# Side-chain swaps in a minibinder against a Nocardiopsis YezG family protein

The target is a YezG family immunity protein from Nocardiopsis.

Target sequence: MKEKYSSLYRLFALYLSPGLVQVPAWCRSSGSRREGSISPARQQEILNKVGSKILATAPSDWNKIVYKISSVVEMSSSSATVEYKNGEAGTFRTDAMIGNYLDELRAGMYIEGKGTWFSLECTITHPGRFKVHYNYNDDPELTFATSKAFTNDLEYFPRDPEHTPEWLKQKIREESES

Starting binder sequence: MKIRLKFDEDKYVDFIINDDGTFDIESSDPNIVKEKYEEILESMTRLFKEFGSEDLLKQFKKAIKAYLEKNK

Structure prediction before any mutation:
């Protein structure tokens, strides 16, 4: 029975090509080096590990999986949903180490003055096609955020004013008034 | 749904909200919950009060007590 998870890992690795996962070009500063930069090879390795971990606990009749995480330095909120081959939907638990890998990825994708992503969505379509989307600038809609979640995040991953969206400026203002 | 509180790069406490409204707790180290109890309680109480549910807060307090009992 455990051998089917090994087969899913092989399918997952085959479909996690570098062309399906890319760091947005504007996230890499031309001609400059910054603390926390992640190599493309390490980024791909982390995404392979995350995808393998998602599939390791996935239900056996899955057709489509969506893993979402919204993250700041102090906390994250995540979910894993599944659409079964019969059309029904559900949720499932994922390995705790996924969060640790994604914390490393988030820190490594920081671009000085431009910040890092606030949310990530992985979509896995049977038999193992993997897509990832990084959200740098849209409100991640953290429902259960800590009292200074965004203020403290910007201390670690600062942004220039031109790269600070209005929703984020408003969050900082609201947190300063609490 | 999983809410993770992070205390440093390697330490965390996960609160898992089950479909039936109950909570499970996972932690990188059981001693974190004991050591950080007041901070965890304050943070989660604030969040659940903003969410407007005394039932969720009650379930959270029940889960953290059970976790501490199990991991003595």
């Amino acid at each position: 029975m455990k051998e089917k998870y090994s087969s899913l890992y092989r399918l997952f690795a085959l479909y996690l090509s570098p062309g399906l996962v890319q760091v947005p070009a504007w996230c890499r500063s031309s001609g400059s080096r910054r603390e926390g930069s992640i190599s493309p090879a390490r980024q791909q390795e982390i995404l392979n590990k995350v995808g393998s971990k998602i599939l390791a606990t996935a239900p056996s009749d899955w057709n489509k999986i969506v893993y979402k995480i919204s993250s700041v330095v102090e906390m994250s909120s995540s979910s894993a949903t599944v659409e079964y081959k019969n059309g029904e939907a559900g949720t499932f638990r994922t390995d705790a180490m996924i969060g640790n890998y994604l914390d490393e990825l988030r820190a490594g994708m920081y671009i000085e003055g431009k910040g890092t992503w606030f949310s990530l969505e992985c979509t896995i379509t049977h038999p193992g096609r993997f897509k990832v989307h990084y959200n740098y600038n849209d409100d991640p809609e953290l429902t259960f955020a800590t009292s200074k979640a965004f203020t403290n995040d910007l201390e670690y991953f600062p942004r220039d004013p031109e790269h600070t969206p209005e929703w984020l400026k408003q969050k900082i203002r609201e947190e300063s008034e609490s | 749904m999983k809410i993770r509180l992070k205390f440093d790069e390697d330490k965390y406490v996960d609160f898992i909200i089950n479909d039936d409204g109950t909570f499970d707790i996972e932690s990188s180290d059981p001693n974190i919950v004991k050591e950080k109890y007041e901070e965890i309680l304050e943070s989660m109480t604030r969040l659940f009060k903003e969410f407007g549910s005394e039932d969720l807060l009650k379930q959270f307090k029940k889960a953290i007590k059970a976790y501490l009992e199990k991991n003595k």

All structures and binding outcomes described here are computational predictions, and none comes from a laboratory measurement.

## Round 1: p.Arg4Met and p.Ile16Leu

The variant with p.Arg4Met and p.Ile16Leu is predicted to bind the target far less avidly than the starting design. Arg4, on the binder's first strand, pairs its backbone with target Ser76 and hydrogen-bonds to target Asn100 and the Ala96 backbone. Ile16, on the binder's second strand, rests against target Arg93. The variant cannot be placed reliably on the target, and the effects of the two swaps cannot be separated. Neither is kept.

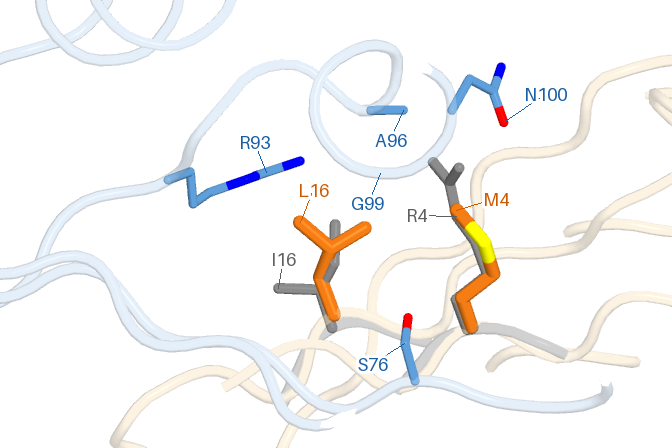
The p.Arg4Met and p.Ile16Leu swaps, with old side chains in gray, new ones in orange, and target Ser76, Arg93, Ala96 and Asn100 in blue. The close-ups each come from a single predicted structure, whose polar contacts are dashed; the description keeps to bonds found in a majority of the models.

## Round 2: p.Tyr12Asn and p.Asp19Arg

Together, p.Tyr12Asn and p.Asp19Arg leave the binder's predicted hold about as it was. Tyr12, on the binder's second strand, lies against target Ala96, whereas the smaller asparagine only grazes target Asn100 in a shifted pose. Binder loop position 19 brushes target Thr91 with either charge. The starting design remains the best design so far.

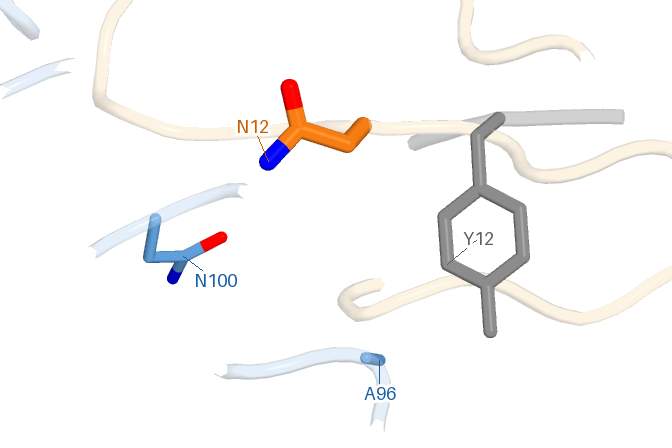
The p.Tyr12Asn swap with target Ala96 and Asn100.

## Round 3: p.Leu47Phe

As a variant of the best design so far, p.Leu47Phe is modelled as a roughly equally effective binder. Leu47, on the binder's first helix, sits against target Phe144 and Ala145. With phenylalanine the pose moves, and the ring meets target Leu8, Leu11, Phe12 and Tyr15. The binder's first strand gains contacts with target Tyr9, Val21 and Pro24, while binder Phe51 leaves target Phe144. One largely nonpolar surface appears to be traded for another, and the swap is not kept.

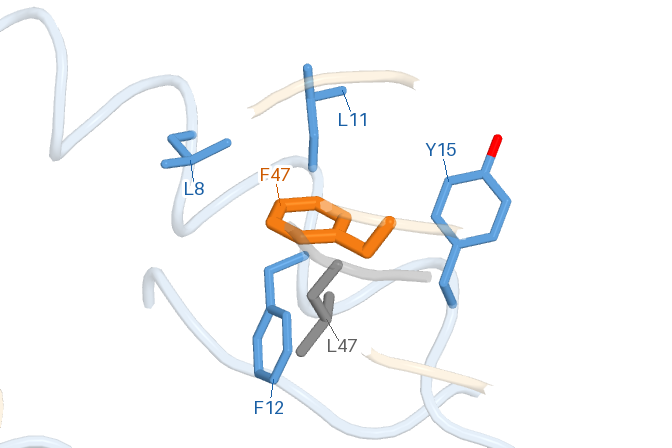
The p.Leu47Phe swap with target Leu8, Leu11, Phe12 and Tyr15, the old binder superposed on the new pose.

## Round 4: p.Arg4Met and p.Asp19Asn

The variant with p.Arg4Met and p.Asp19Asn is expected to bind far less avidly than the best design so far. Binder Met4 retains the backbone pairing with target Ser76, but its side chain cannot donate hydrogen bonds, and those to target Ala96 and Asn100 disappear. The pose changes, and binder Lys6 loses its contacts with target Ser71, Val72 and Met75. Binder position 19 still only skims target Thr91, so the contacts point toward position 4, although the pair does not isolate it. Both swaps are dropped.

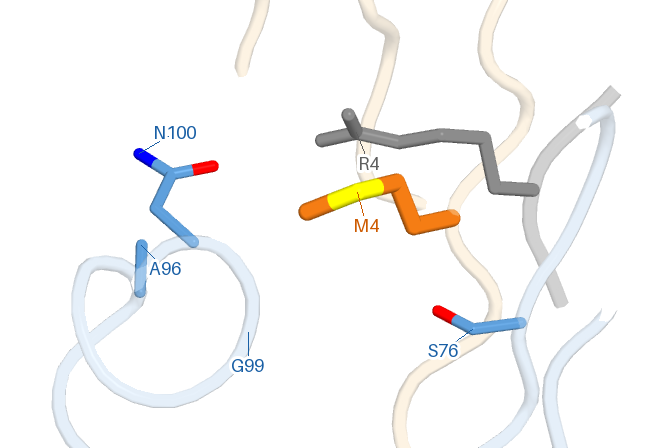
The p.Arg4Met swap with target Ser76, Ala96, Gly99 and Asn100.

## Round 5: p.Met1Asn and p.Tyr12Ala

Combining p.Met1Asn and p.Tyr12Ala leaves the predicted hold looser than in the best design so far. Binder Met1 leans on target Phe144, whereas Asn1 makes only glancing contact with target Ser78 and Ser79. Binder Ala12 has no lasting contact, and as the binder repositions, its Lys2 loses a hydrogen bond to the target Thr94 backbone. Reduced nonpolar packing may contribute to the decline. Neither swap is retained.

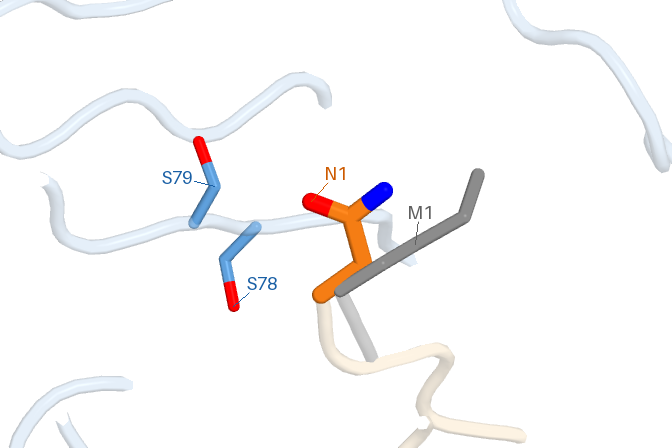
The p.Met1Asn swap with target Ser78 and Ser79, the old binder superposed on the new pose.

## Round 6: p.Arg4Ile

As a variant of the best design so far, p.Arg4Ile is predicted to be a far weaker binder. No dependable pose emerges, so there are no new contacts to examine. This single swap does isolate binder position 4, and it suggests that a branched hydrocarbon cannot replace arginine's hydrogen bonds to target Ala96 and Asn100. The binder keeps Arg4.

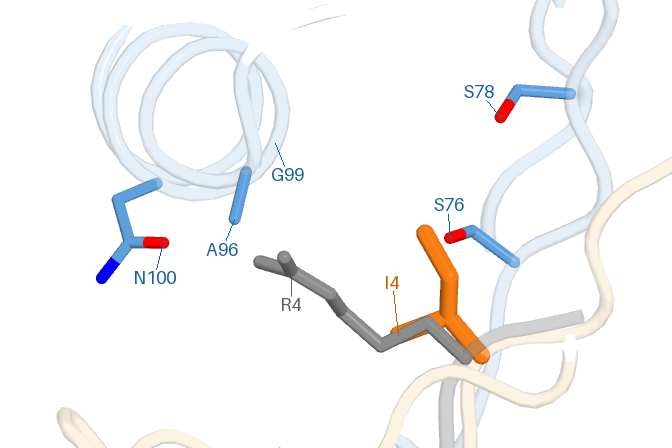
The p.Arg4Ile swap with target Ser76, Ala96 and Asn100, the variant superposed on the earlier pose.

## Round 7: p.Ile3Arg and p.Asn18Ile

The variant with p.Ile3Arg and p.Asn18Ile is expected to bind less avidly than the best design so far. Binder Ile3 contacts target Phe144. In an altered pose, Arg3 instead lies against target Phe12, Ala13 and Met75 and hydrogen-bonds to the Ala13 backbone. Binder position 18 exchanges a faint contact with target Arg93 for one with target Tyr9. The contacts do not clearly explain the decline, and both swaps are discarded.

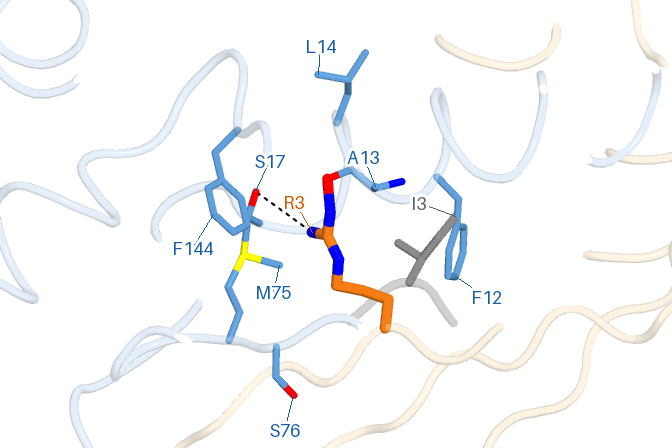
The p.Ile3Arg swap with target Phe12, Ala13, Met75 and Phe144, the old binder superposed on the new pose.

## Round 8: p.Phe51Met

The p.Phe51Met swap leaves the predicted hold tighter than in the best design so far. Phe51, on the binder's first helix, presses against target Thr143 and Phe144, while methionine only just reaches Thr143. The pose adjusts: binder Ser43 gains target Ala145, binder Leu47 gains target Thr143, and binder Ile3 leaves target Phe144. A slimmer, more flexible side chain may let the rest of the helix settle against this target loop. The swap is carried forward.

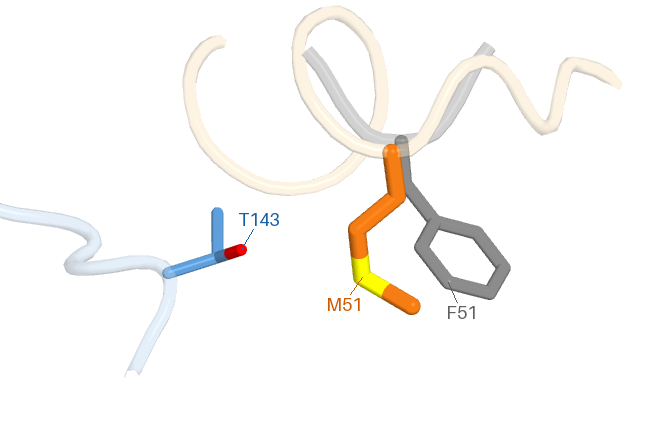
The p.Phe51Met swap with target Thr143, the old binder superposed on the new pose.

## Round 9: p.Arg46Glu and p.Glu50Phe

As a variant of the best design so far, p.Arg46Glu with p.Glu50Phe is computed to be a weaker binder. On the binder's first helix, Arg46 rests on target Ser147, whereas Glu46 merely grazes target Ala145. Binder Phe50 makes fuller contact with target Thr143 than the glutamate does, but this apparently does not offset the pair's costs. Neither swap is kept.

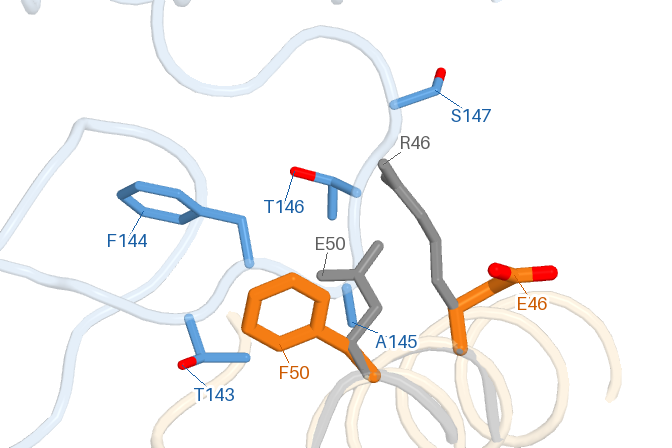
The p.Arg46Glu and p.Glu50Phe swaps with target residues Thr143 through Ser147.

## Round 10: p.Lys6Leu and p.Arg46Asp

The variant with p.Lys6Leu and p.Arg46Asp is predicted to bind far less avidly than the best design so far. Binder Lys6 forms a salt bridge with target Asp103 and hydrogen-bonds to target Ser71 and the Val72 backbone. Leucine has no charged amine and keeps only the backbone pairing and packing with target Glu74. Binder Asp46 has no stable contact, and in the shifted pose the helix loses its packing against target Thr143 and Ala145. Either set of losses could contribute, and both swaps are dropped.

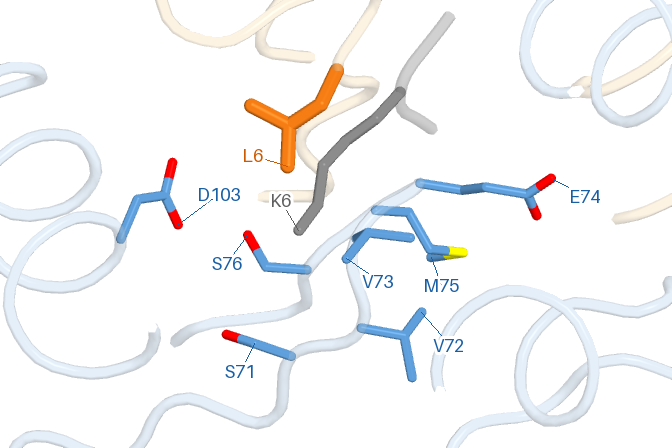
The p.Lys6Leu swap with target Ser71, Val72, Glu74, Met75 and Asp103.

## Round 11: p.Asp8Gly and p.Lys72Asn

Together, p.Asp8Gly and p.Lys72Asn leave the modelled hold about the same as in the best design so far. Binder Asp8 gives up only a marginal contact with target Gln22, and the binder's last residue has no steady partner in either form. Both positions appear peripheral, and the swaps are not retained.

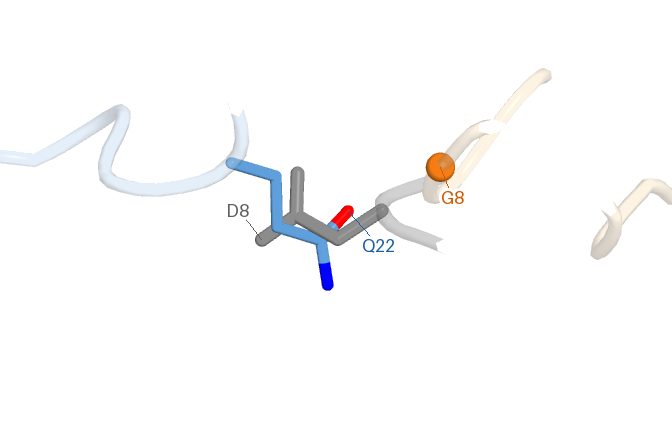
The p.Asp8Gly swap with target Gln22.

## Round 12: p.Asp8Ser and p.Glu9Trp

As a variant of the best design so far, p.Asp8Ser with p.Glu9Trp is predicted to be about equally effective. Binder Ser8 loses the faint contact with target Gln22, and the bulky Trp9, in a binder loop, only brushes target Asn100. Binder Ile3 and Leu47 gain target Met75 while binder Tyr12 leaves target Ala96, changes that may cancel. Neither swap is kept.

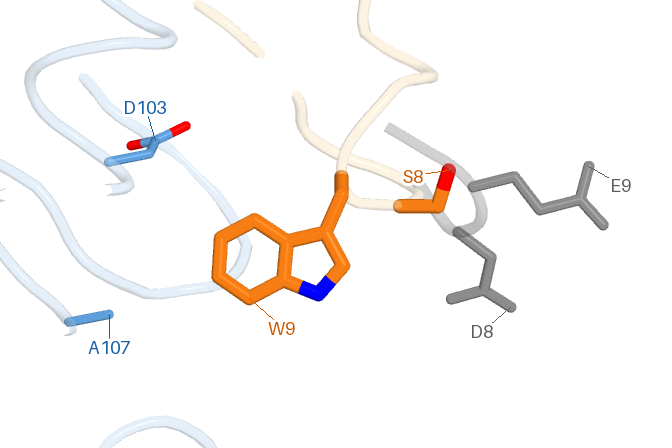
The p.Glu9Trp and p.Asp8Ser swaps with target Asp103 and Ala107, the old binder superposed on the new pose.

## Round 13: p.Lys2Ala and p.Leu5Ile

The variant with p.Lys2Ala and p.Leu5Ile is expected to bind less avidly than the best design so far. Binder Ala2 preserves the backbone pairing with target Ser78 but lacks lysine's hydrogen bond to the target Thr94 backbone. Binder position 5 moves from target Met75 to Val21 as the pose changes. The first strand gains packing against target Phe144 and Ser76, but the helix loses contacts with target Thr143, Ala145 and Ser147. The losses seem to dominate, and both swaps are discarded.

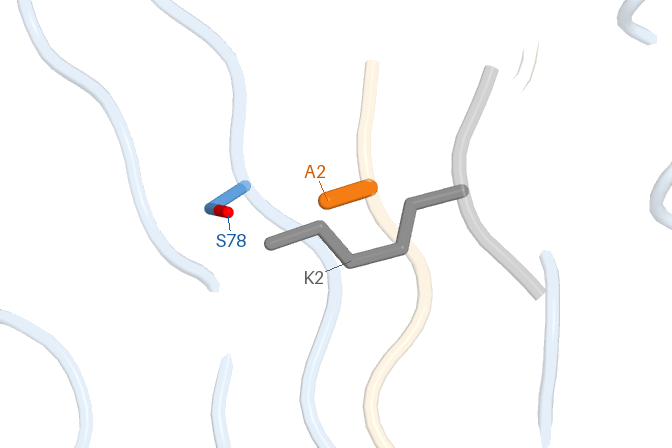
The p.Lys2Ala swap with target Ser78, the old binder superposed on the new pose.

## Round 14: p.Glu9Lys and p.Asn18Leu

Combining p.Glu9Lys and p.Asn18Leu leaves the predicted hold tighter than in the best design so far. Asn18, on the binder's second strand, scarcely reaches target Arg93, whereas leucine nestles against both Phe92 and Arg93. An aromatic ring and arginine's hydrocarbon stem are plausible partners for a nonpolar side chain. Binder Lys2 adds a hydrogen bond to target Thr94, and binder Ile3 and Asp19 gain target Ser77 and Gly90, respectively. Binder position 9 has no persistent contact before or after, though its charge reversal could still contribute. Both swaps are carried forward.

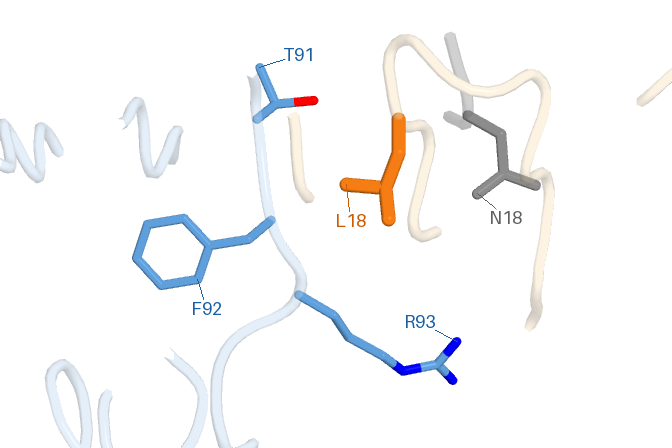
The p.Asn18Leu swap with target Thr91, Phe92 and Arg93.

## Round 15: p.Glu50Val

As a variant of the best design so far, p.Glu50Val is modelled as a comparably effective binder. Valine gives up glutamate's light contact with target Thr143. Binder Leu18 and Asp19 also lose target Phe92 and Gly90, which suggests that those two contacts are not essential. The swap is not kept.

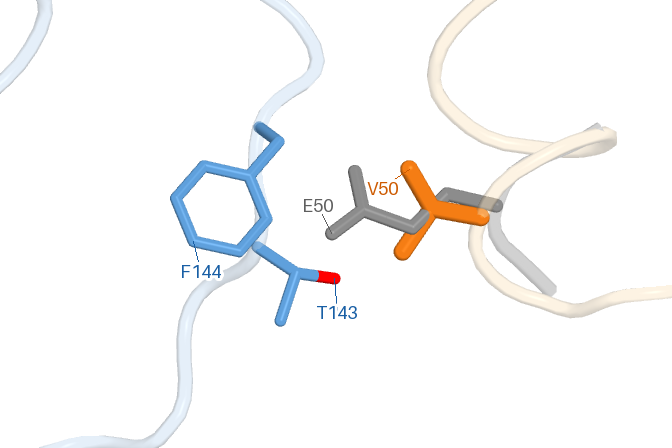
The p.Glu50Val swap with target Thr143 and Phe144.

## Round 16: p.Asp10Asn

The p.Asp10Asn variant is expected to bind about as well as the best design so far. This binder loop residue skims target Asn100 in both forms, so its negative charge appears to matter little. The binder retains Asp10.

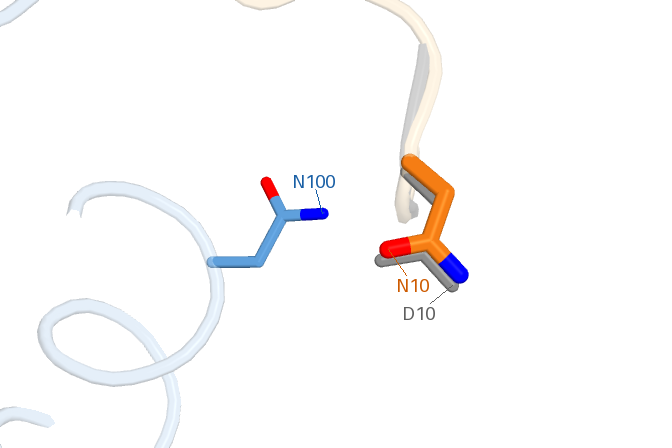
The p.Asp10Asn swap with target Asn100.

## Round 17: p.Arg4Thr

The p.Arg4Thr swap leaves the predicted hold looser than in the best design so far. Binder Thr4 maintains the backbone pairing with target Ser76 but loses the hydrogen bonds to target Ala96 and Asn100, and binder Asp19 leaves target Gly90. Threonine is polar but probably too short. Taken with methionine and isoleucine, it suggests that this position needs both reach and hydrogen-bond donors. The swap is dropped.

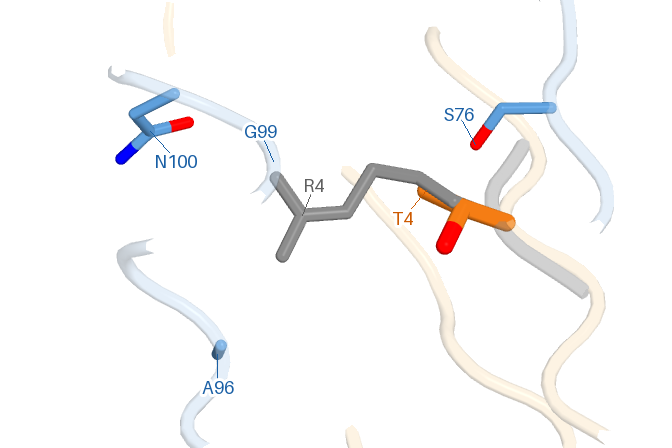
The p.Arg4Thr swap with target Ser76, Ala96, Gly99 and Asn100.

## Round 18: p.Lys2Arg and p.Leu47Ile

As a variant of the best design so far, p.Lys2Arg with p.Leu47Ile is predicted to be a similarly effective binder. Binder Arg2 keeps the bonds to the target Ser78 and Thr94 backbones and adds packing against target Ala96. However, it loses the second bond to Thr94 and brings its positive charge near target Arg93. Binder position 47 moves from target Thr143 to Phe144, and binder Ile3 leaves target Ser77. Gains and losses appear to balance, and neither swap is kept.

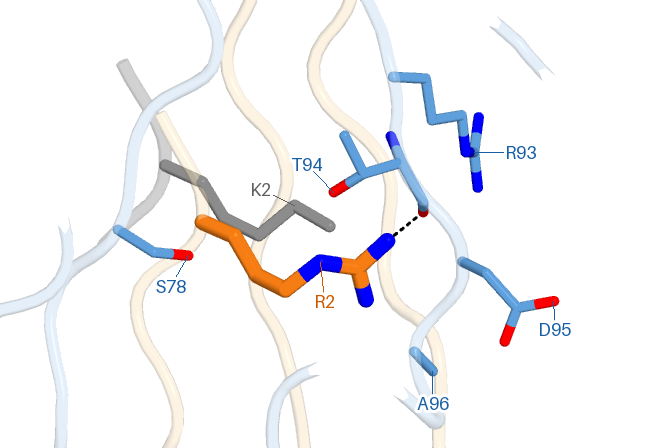
The p.Lys2Arg swap with target Ser78, Arg93, Thr94 and Ala96.

## Final design

The best design overall comes from round 14 and carries p.Glu9Lys, p.Asn18Leu and p.Phe51Met. It is predicted to bind far better than the starting design, with a confidently modelled interface.

Final binder sequence: MKIRLKFDKDKYVDFIILDDGTFDIESSDPNIVKEKYEEILESMTRLFKEMGSEDLLKQFKKAIKAYLEKNK

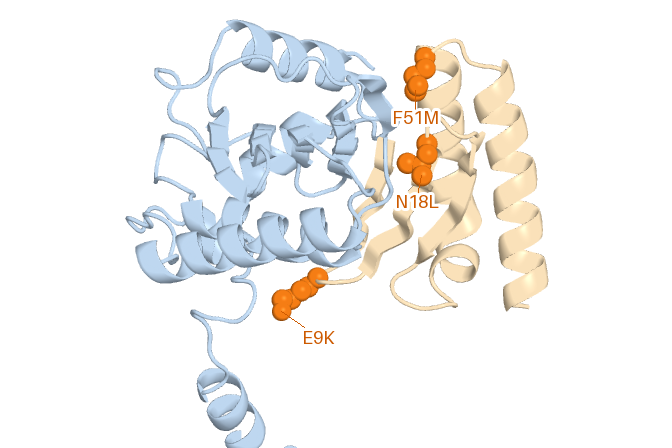
The whole final complex, with the target in pale blue, the binder in pale orange, and side chains that differ from the start as orange spheres.

## What the predictions favor

The predictions favor a binder strand whose positions 2, 4 and 6 pair with the backbone of target Ser78, Ser76 and Glu74 and carry long, positively charged hydrogen-bond donors. The evidence is firmest for binder Arg4, which reaches target Ala96 and Asn100. Paired swaps also support binder Lys6 beside target Asp103, and lysine or arginine at position 2 beside target Thr94. Every variant with a short or nonpolar side chain at one of these positions has weaker predicted binding, so such swaps are best avoided.

Around target Arg93, the favored design combines salt bridges from binder Asp24 and Glu26 with nonpolar packing from binder Ile16 and Leu18, although Leu18 is tested only alongside Lys9. Nearby, binder Asp19 hydrogen-bonds to target Thr91, and binder Tyr12 lies against target Ala96.

At the target loop around Thr143, the predictions prefer flexible methionine to phenylalanine at binder position 51, with a nonpolar residue at position 47. They disfavor both paired variants that replace binder Arg46 with an acid, as well as those that put asparagine at position 1 or arginine at position 3. The swaps tried at binder positions 8, 10 and 72 make little predicted difference.